Side-chain substitutions in an antibody Fv directed at a glutaredoxin family protein

The target was a glutaredoxin family protein from Bacillaceae: MTKITIFTQTGCYPCIVLKHWLQQEKIDFVEKNITEDEQALEEFKELNLEFTPVSYIEHKGVKHQVLGISQKKFSNILSS

The starting Fv had heavy (H:) and light (L:) chains, each numbered sequentially: VH: EVQLVESGGGLIQPGGSLRLSCAASGFTISDYFMSWVRQAPGKGLEWVSVILYASNIHYADSVKGRFTISRDNSKNTLYLQMSSLRAEDTAVYYCARSTNGYLDYWGQGTMVTVSS VL: DIQMTQSPFTLSASVGDRVTITCRASQSVYDFLNWYQQKPGKAPKLLIYAASSLHSGVPSRFSGSESGTDFTLTISSLQPEDFATYYCQQTYNLPLTFGQGTKVEIK

Predicted complex (target, then binder):
């Protein structure tokens, strides 16, 4: 079982790039846009995050964090 | 072997319209983000537009509402439809392929001159 | 909009010189900063992406670095083919803005 959540913000071009890549690879994800969703912003602050995008991947019961747009890190996690 | 060739530039009066084309070869245009960047004579580079997929299109404020980026995947071609042209739109227009946000291949450019 | 301020506007140098060009972002762009080279009458070419990563085929004399919102392109030993105009570009926030350019001229 794999669950992917990404934190984004409006105007963030790397966020747009990451979402596009995930969609092209047919990888399901939940977007938490900190500009448009107050709960997403509160969660972002509670996690002490400083920039977007940041991805949280739960794969086979293991939780991972990927900062930025690293397709290689995503692929390595999902193939493990 | 990646190649981008722009065409459709020319002299046009203010208020006029032009459509620029960018024929791509050596790659499939639908696999990449595609951008237009312009350069006024003797000036620097200015980003104009990017298309990621049909519903994810972005424009510089200076052209928003007047320019439309599109592509025809069957012809492997990118377009920029320009309308309500102004003197300040005078520039060489480049199409470029985007990889992870950076522009790794550029065409040779096509000149658009907007003058009375 | 994020403004990218390059300095100097023009730089005169001799073959073999170490050349440094700077680009300052008006706010944080992290490592989402690219460098392009443009020769007269030609399209730009990508040199460096992600602030410090060399694009394929770019000579190792080119390097990029960052400190906060300040970015530096360095040519360790200038060659005849390096006389050109250099542009930085941020790709963190739309619109995707370029610096105004730095022209490197023969001394």
């Amino acid at each position: 079982m794999t669950k992917i959540t990404i934190f984004t913000q409006t105007g963030c071009y790397p966020c747009i790039v990451l979402k596009h890549w995930l969609q092209q690879e047919k990888i399901d994800f939940v977007e938490k846009n900190i500009t448009e969703d107050e709960q997403a912003l509160e969660e972002f602050k509670e996690l002490n995050l400083e920039f977007t995008p940041v991805s949280y991947i739960e794969h086979k019961g293991v939780k991972h964090q990927v900062l930025g747009i690293s397709q290689k890190k995503f692929s390595n996690i999902l193939s493990s | 072997e990646v190649q981008l060739v722009e065409s459709g530039g020319g002299l046009i009066q203010p208020g006029g319209s032009l459509r620029l084309s960018c024929a791509a070869s050596g790659f499939t245009i639908s696999d990449y983000f595609m951008s237009w960047v312009r350069q006024a004579p003797g000036k620097g580079l200015e980003w104009v537009s990017v298309i990621l997929y049909a519903s994810n299109i972005h424009y510089a404020d200076s052209v928003k509402g007047r320019f439309t980026i599109s592509r025809d995947n069957s012809k492997n071609t990118l377009y920029l439809q320009m309308s309500s042209l102004r003197a300040e739109d005078t520039a060489v227009y480049y199409c470029a392929r985007s990889t992870n946000g950076y522009l790794d291949y550029w065409g040779q450019g096509t000149m658009v001159t907007v003058s009375s | 909009d994020i403004q990218m301020t390059q300095s100097p506007f023009t730089l005169s140098a001799s073959v073999g010189d170490r050349v440094t060009i700077t680009c300052r972002a008006s706010q944080s762009v992290y490592d989402f900063l690219n460098w392009y080279q443009q020769k007269p009458g030609k399209a730009p070419k990508l040199l460096i992406y992600a602030a410090s990563s060399l694009h394929s085929g770019v000579p190792s004399r080119f390097s990029g670095s960052e400190s906060g919102t300040d970015f530096t392109l360095t040519i360790s030993s200038l060659q005849p083919e390096d006389f050109a105009t250099y542009y930085c570009q941020q790709t963190y926030n739309l619109p995707l803005t370029f610096g105004q350019g730095t022209k490197v001229e023969i001394k």

All structures and outcomes described here were predicted by a structural model and remain unverified by experiment.

The first mutant carried H:H58Y + L:N93M. H:H58 had rested against target I16, while L:N93 had only grazed target G11 and C12. The pair was likely a large improvement and became the working design. H:Y58 kept the I16 contact, and L:M93 lay against the target loop at Q9, G11 and C12. The longer methionine plausibly covered this loop better, although neither substitution was tested alone.

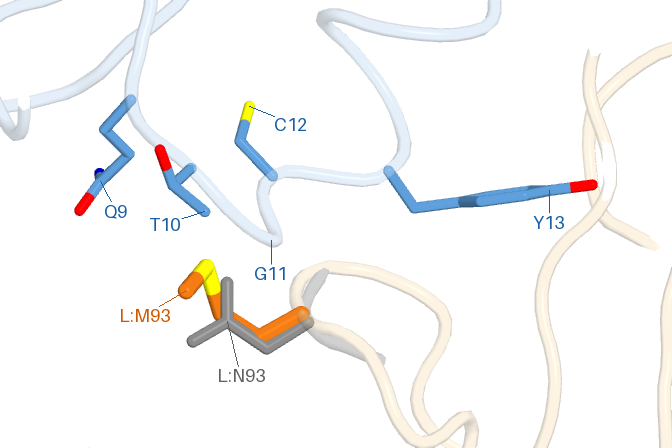
L:N93M beside target Q9 to Y13, with the old side chain gray, the new one orange and target residues blue. In every panel, a dashed line is a polar contact in that particular model; the discussion ignores those that don't recur across predictions.

In H:L52D + L:T91V, the leucine had packed against target I16 and H20, and the threonine had brushed target Y13 and P14. Introducing the pair decreased predicted affinity, and it was dropped. H:D52 scarcely reached I16, while L:V91 remained marginal. Trading hydrophobic contact with the helix for a short, charged side chain was the probable cost.

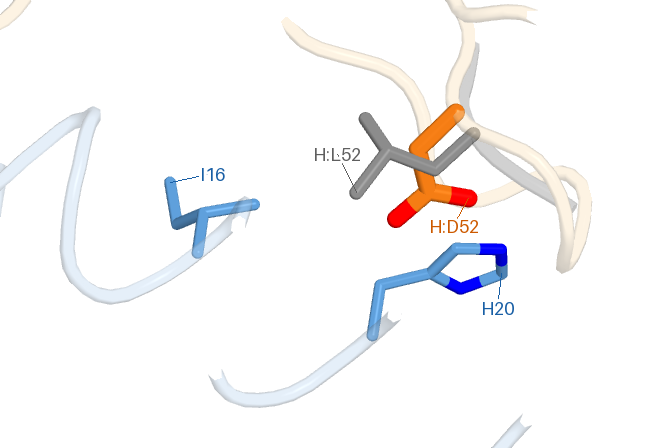
H:L52D beside target I16 and H20.

H:F33H + H:Y58F altered one ring lying on target Y13, V17 and H20 and another on target I16. In modelled binding, mutant and working design tied, so neither substitution was kept. H:H33 met its neighbours only lightly, H:F58 still covered I16, and H:N56 gained contact with target H20. The hydroxyl of H:Y58 appeared dispensable.

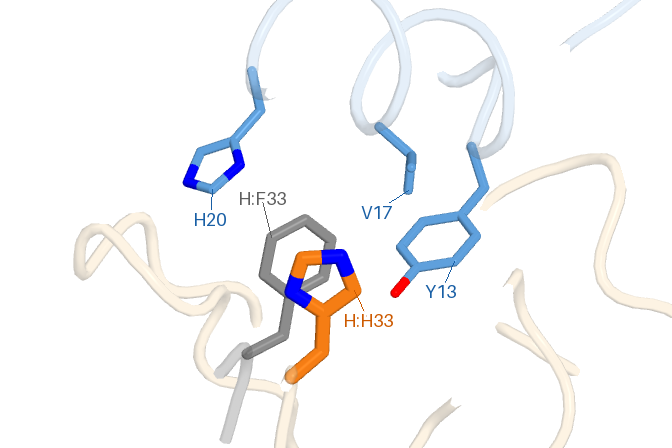
H:F33H beside target Y13, V17 and H20.

H:N56D + H:N100K replaced two peripheral asparagines, the former near target Q23 and the latter near target V17 and Q71. The pair was expected to raise affinity and entered the working design. Both new side chains remained just as peripheral, and L:F32 lost contact with target I69, so the contacts did not explain the gain.

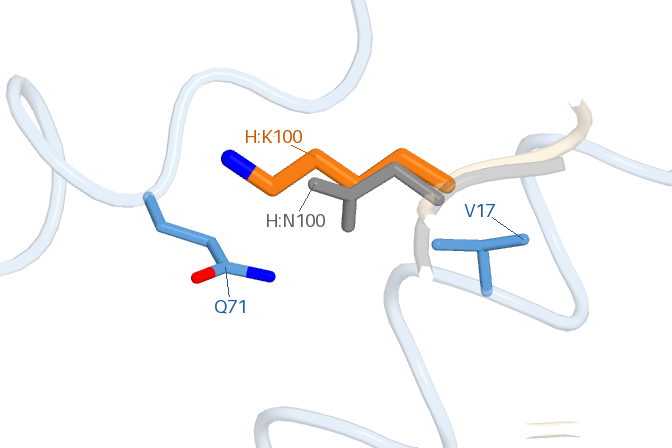
H:N100K beside target V17 and Q71.

L:Y30F + L:T91V changed a tyrosine that hydrogen-bonded to the backbone of target E50 and leaned on F51, along with the threonine skirting target Y13 and P14. The mutant was predicted to bind about as strongly as the working design and was set aside. L:F30 kept the F51 contact without the hydrogen bond, and L:V91 added nothing, suggesting that the ring mattered more than its hydroxyl.

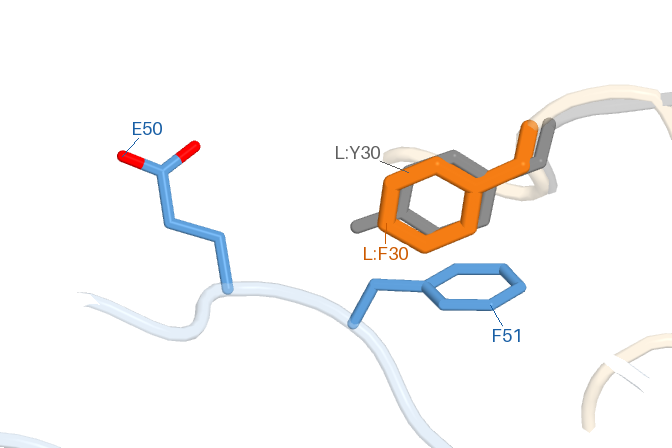
L:Y30F beside target E50 and F51.

H:V50A + L:F32A shortened a valine that grazed target Y13 and a phenylalanine that covered target P14. This was likely a setback and was discarded. Neither alanine held a steady contact, and H:F33 shifted from target Y13 to I16. The lost nonpolar bulk probably outweighed a new hydrogen bond from H:S98 to Y13.

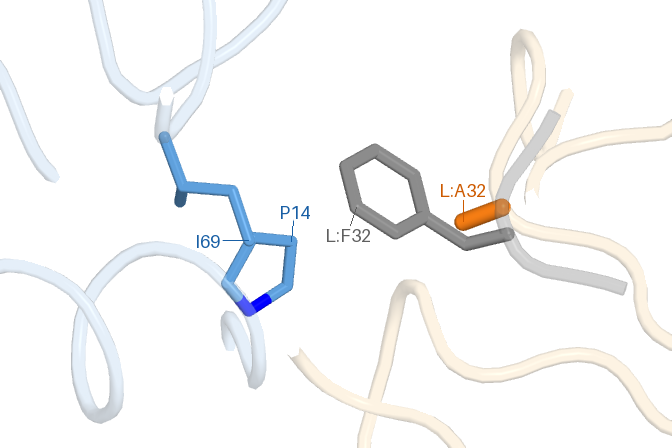
L:F32A beside target P14 and I69.

H:F33Q + H:D56N removed the ring against target Y13, V17 and H20 and reverted the aspartate near target Q23. Introducing them left computed affinity essentially unchanged, and the working design stood. H:Q33 both hydrogen-bonded to and packed against Y13, while H:L52 gained Y13 and V17, perhaps compensating for the missing ring.

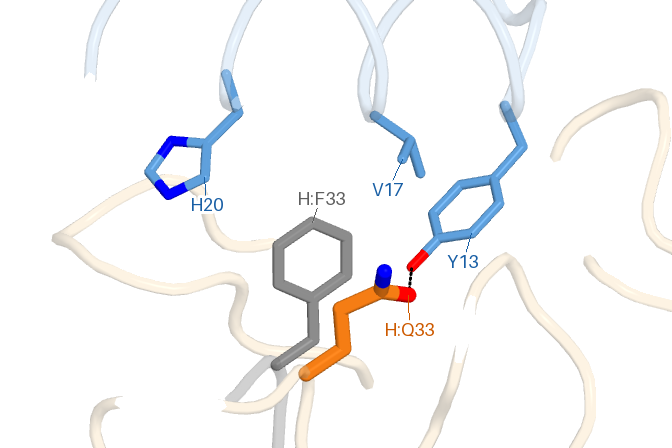
H:F33Q beside target Y13, V17 and H20.

L:Y30F alone revisited the tyrosine engaging target F51 and the E50 backbone. Against the working design, predicted binding was a tie, and the tyrosine stayed. The phenylalanine again rested on F51, supporting the inference that the hydrogen bond contributed little.

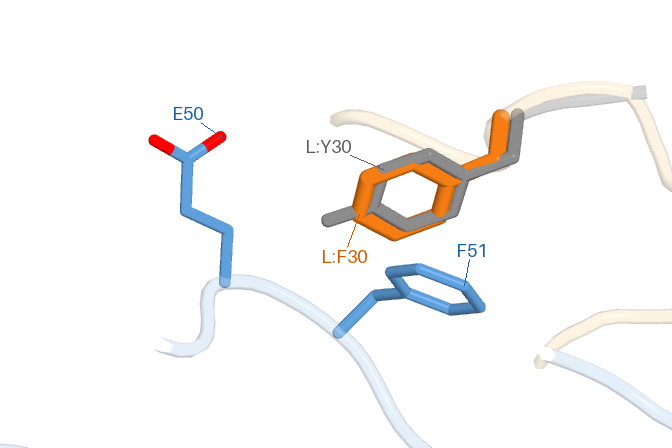
L:Y30F with target E50 and F51.

H:G101T added a side chain where glycine had made only glancing contact with target Y13. It was expected to raise affinity and was carried forward. H:T101 packed against Y13 as H:F33 lost that contact. Elsewhere, H:D56 gained packing and a hydrogen bond with target H20, and L:F32 regained target I69. Threonine probably filled space beside Y13 and may have stiffened the binder loop.

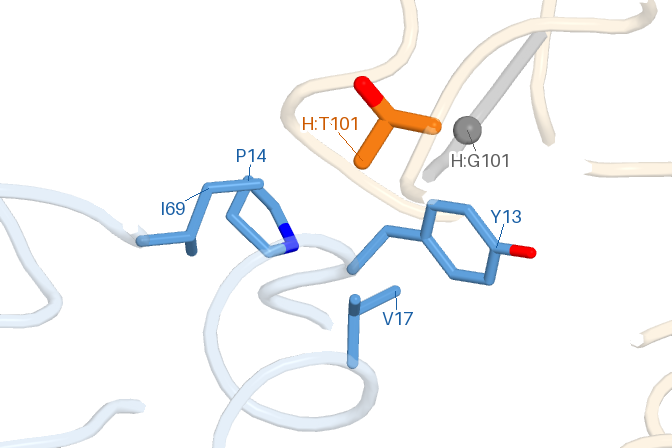
H:G101T beside target Y13, P14, V17 and I69.

H:Y53L + L:F32V exchanged two aromatics, the former on target H20 and Q24, the latter on target P14 and I69. The mutant was modelled to bind about as strongly as the working design and was not adopted. H:L53 largely withdrew, but L:V32 held P14, which H:T101 now also contacted. A smaller hydrophobic residue seemed sufficient while P14 stayed covered.

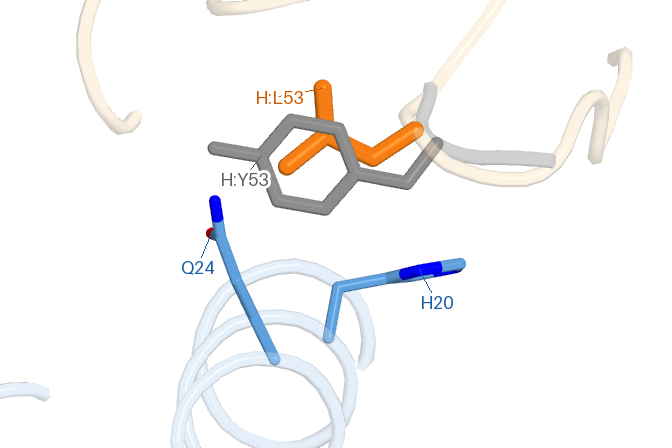
H:Y53L beside target H20 and Q24.

In H:L52F + L:M93Q, the leucine had contacted target H20, and the methionine target Q9, G11 and C12. The combination was likely a wash and went no further. H:F52 spread across target Y13, I16, V17 and H20, whereas L:Q93 only skimmed G11 and Y13. A gain on the helix may have offset a loss on the loop.

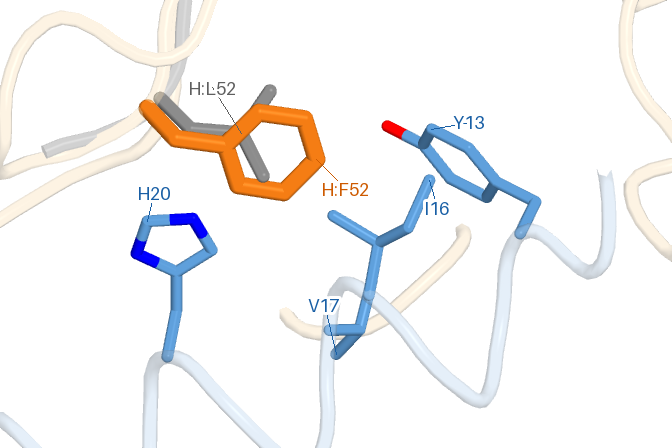
H:L52F beside target Y13, I16, V17 and H20.

L:Y30D + L:Y92T replaced two tyrosines. L:Y30 had engaged target E50 and F51, while L:Y92 had covered target P14 and hydrogen-bonded to Q9 and the backbones of Y13 and T52. Introducing the pair lowered predicted affinity, and it was rejected. L:D30 retained only F51, and L:T92 only the backbone bond to Y13. Losing both rings and their polar contacts was the likely cause.

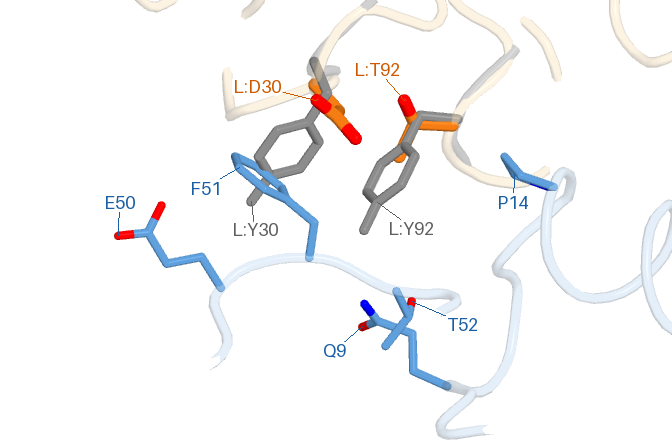
L:Y92T and L:Y30D beside target Q9, P14, E50, F51 and T52.

H:L52I + L:Y92D changed the leucine on target H20 and the tyrosine spanning target Q9, Y13, P14 and T52. Computed binding came out level with the working design, which was retained. L:D92 kept just the backbone bond, but H:I52 reached target I16 as well as H20, and H:T101 met P14. Either these contacts compensated, or the preceding loss owed more to L:Y30D.

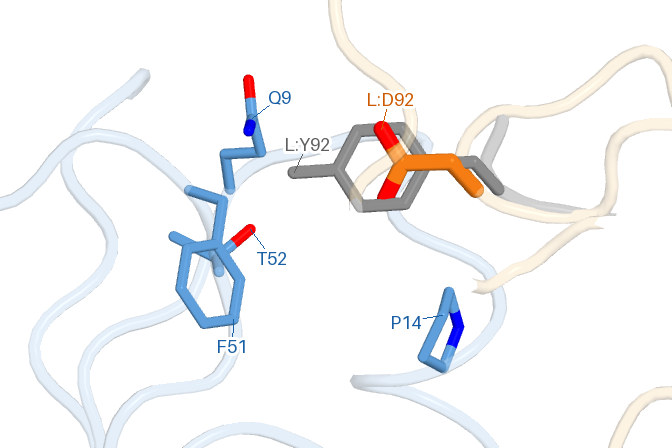
L:Y92D beside target Q9, P14, F51 and T52.

H:T101N + L:L94V altered two residues lying against target Y13, the leucine also bonding backbone to backbone with target G11. The mutant was predicted to bind less strongly than the working design and was dropped. Both replacements preserved these contacts, which therefore offered no explanation for the decline.

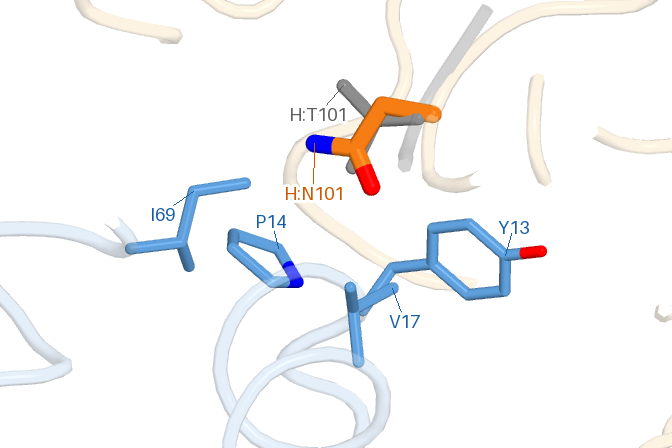
H:T101N beside target Y13, P14, V17 and I69.

H:L52W enlarged the residue resting on target H20. It was expected to leave affinity about the same and was not kept. The tryptophan covered target H20 and Q24, but H:Y53 lost H20 and L:L94 lost target Y13, so the added bulk apparently just redistributed contacts.

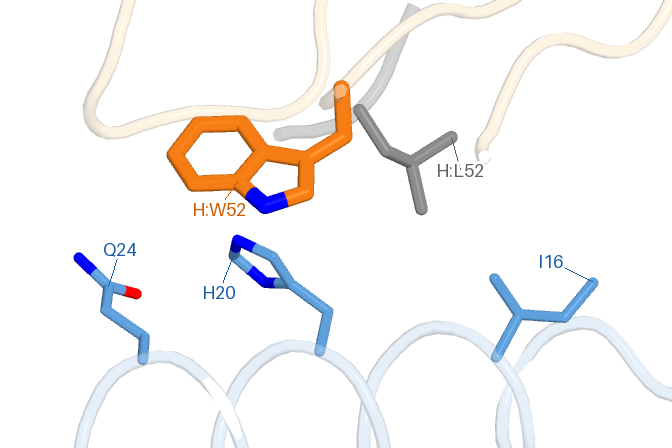
H:L52W beside target I16, H20 and Q24.

The best design overall carried H:N56D + H:H58Y + H:N100K + H:G101T + L:N93M. It had a confidently modelled interface and was predicted to bind far better than the starting Fv: VH: EVQLVESGGGLIQPGGSLRLSCAASGFTISDYFMSWVRQAPGKGLEWVSVILYASDIYYADSVKGRFTISRDNSKNTLYLQMSSLRAEDTAVYYCARSTKTYLDYWGQGTMVTVSS VL: DIQMTQSPFTLSASVGDRVTITCRASQSVYDFLNWYQQKPGKAPKLLIYAASSLHSGVPSRFSGSESGTDFTLTISSLQPEDFATYYCQQTYMLPLTFGQGTKVEIK

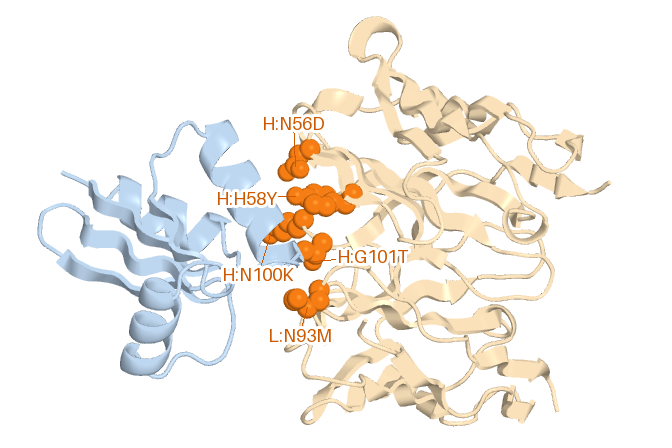
The final complex, with the target pale blue, the binder pale orange and side chains differing from the start as orange spheres.

Taken together, the predictions favored enclosing target Y13 with threonine at H:101 and leucines at L:94 and L:96, alongside backbone hydrogen bonds from L:92 to Y13 and L:94 to target G11. Methionine at L:93 on the target Q9–C12 loop and an aromatic at H:58 on target I16 were favored jointly, as were H:D56, beside target H20, and H:K100. Hydrophobic residues of various sizes suited H:52 on the helix, an aromatic suited L:30 on target F51, and phenylalanine or valine suited L:32 on target P14, while H:33 and H:53 tolerated change. The predictions disfavored paired substitutions that put aspartate at H:52 or L:30, cut H:50 and L:32 to alanine, or placed asparagine at H:101 with valine at L:94.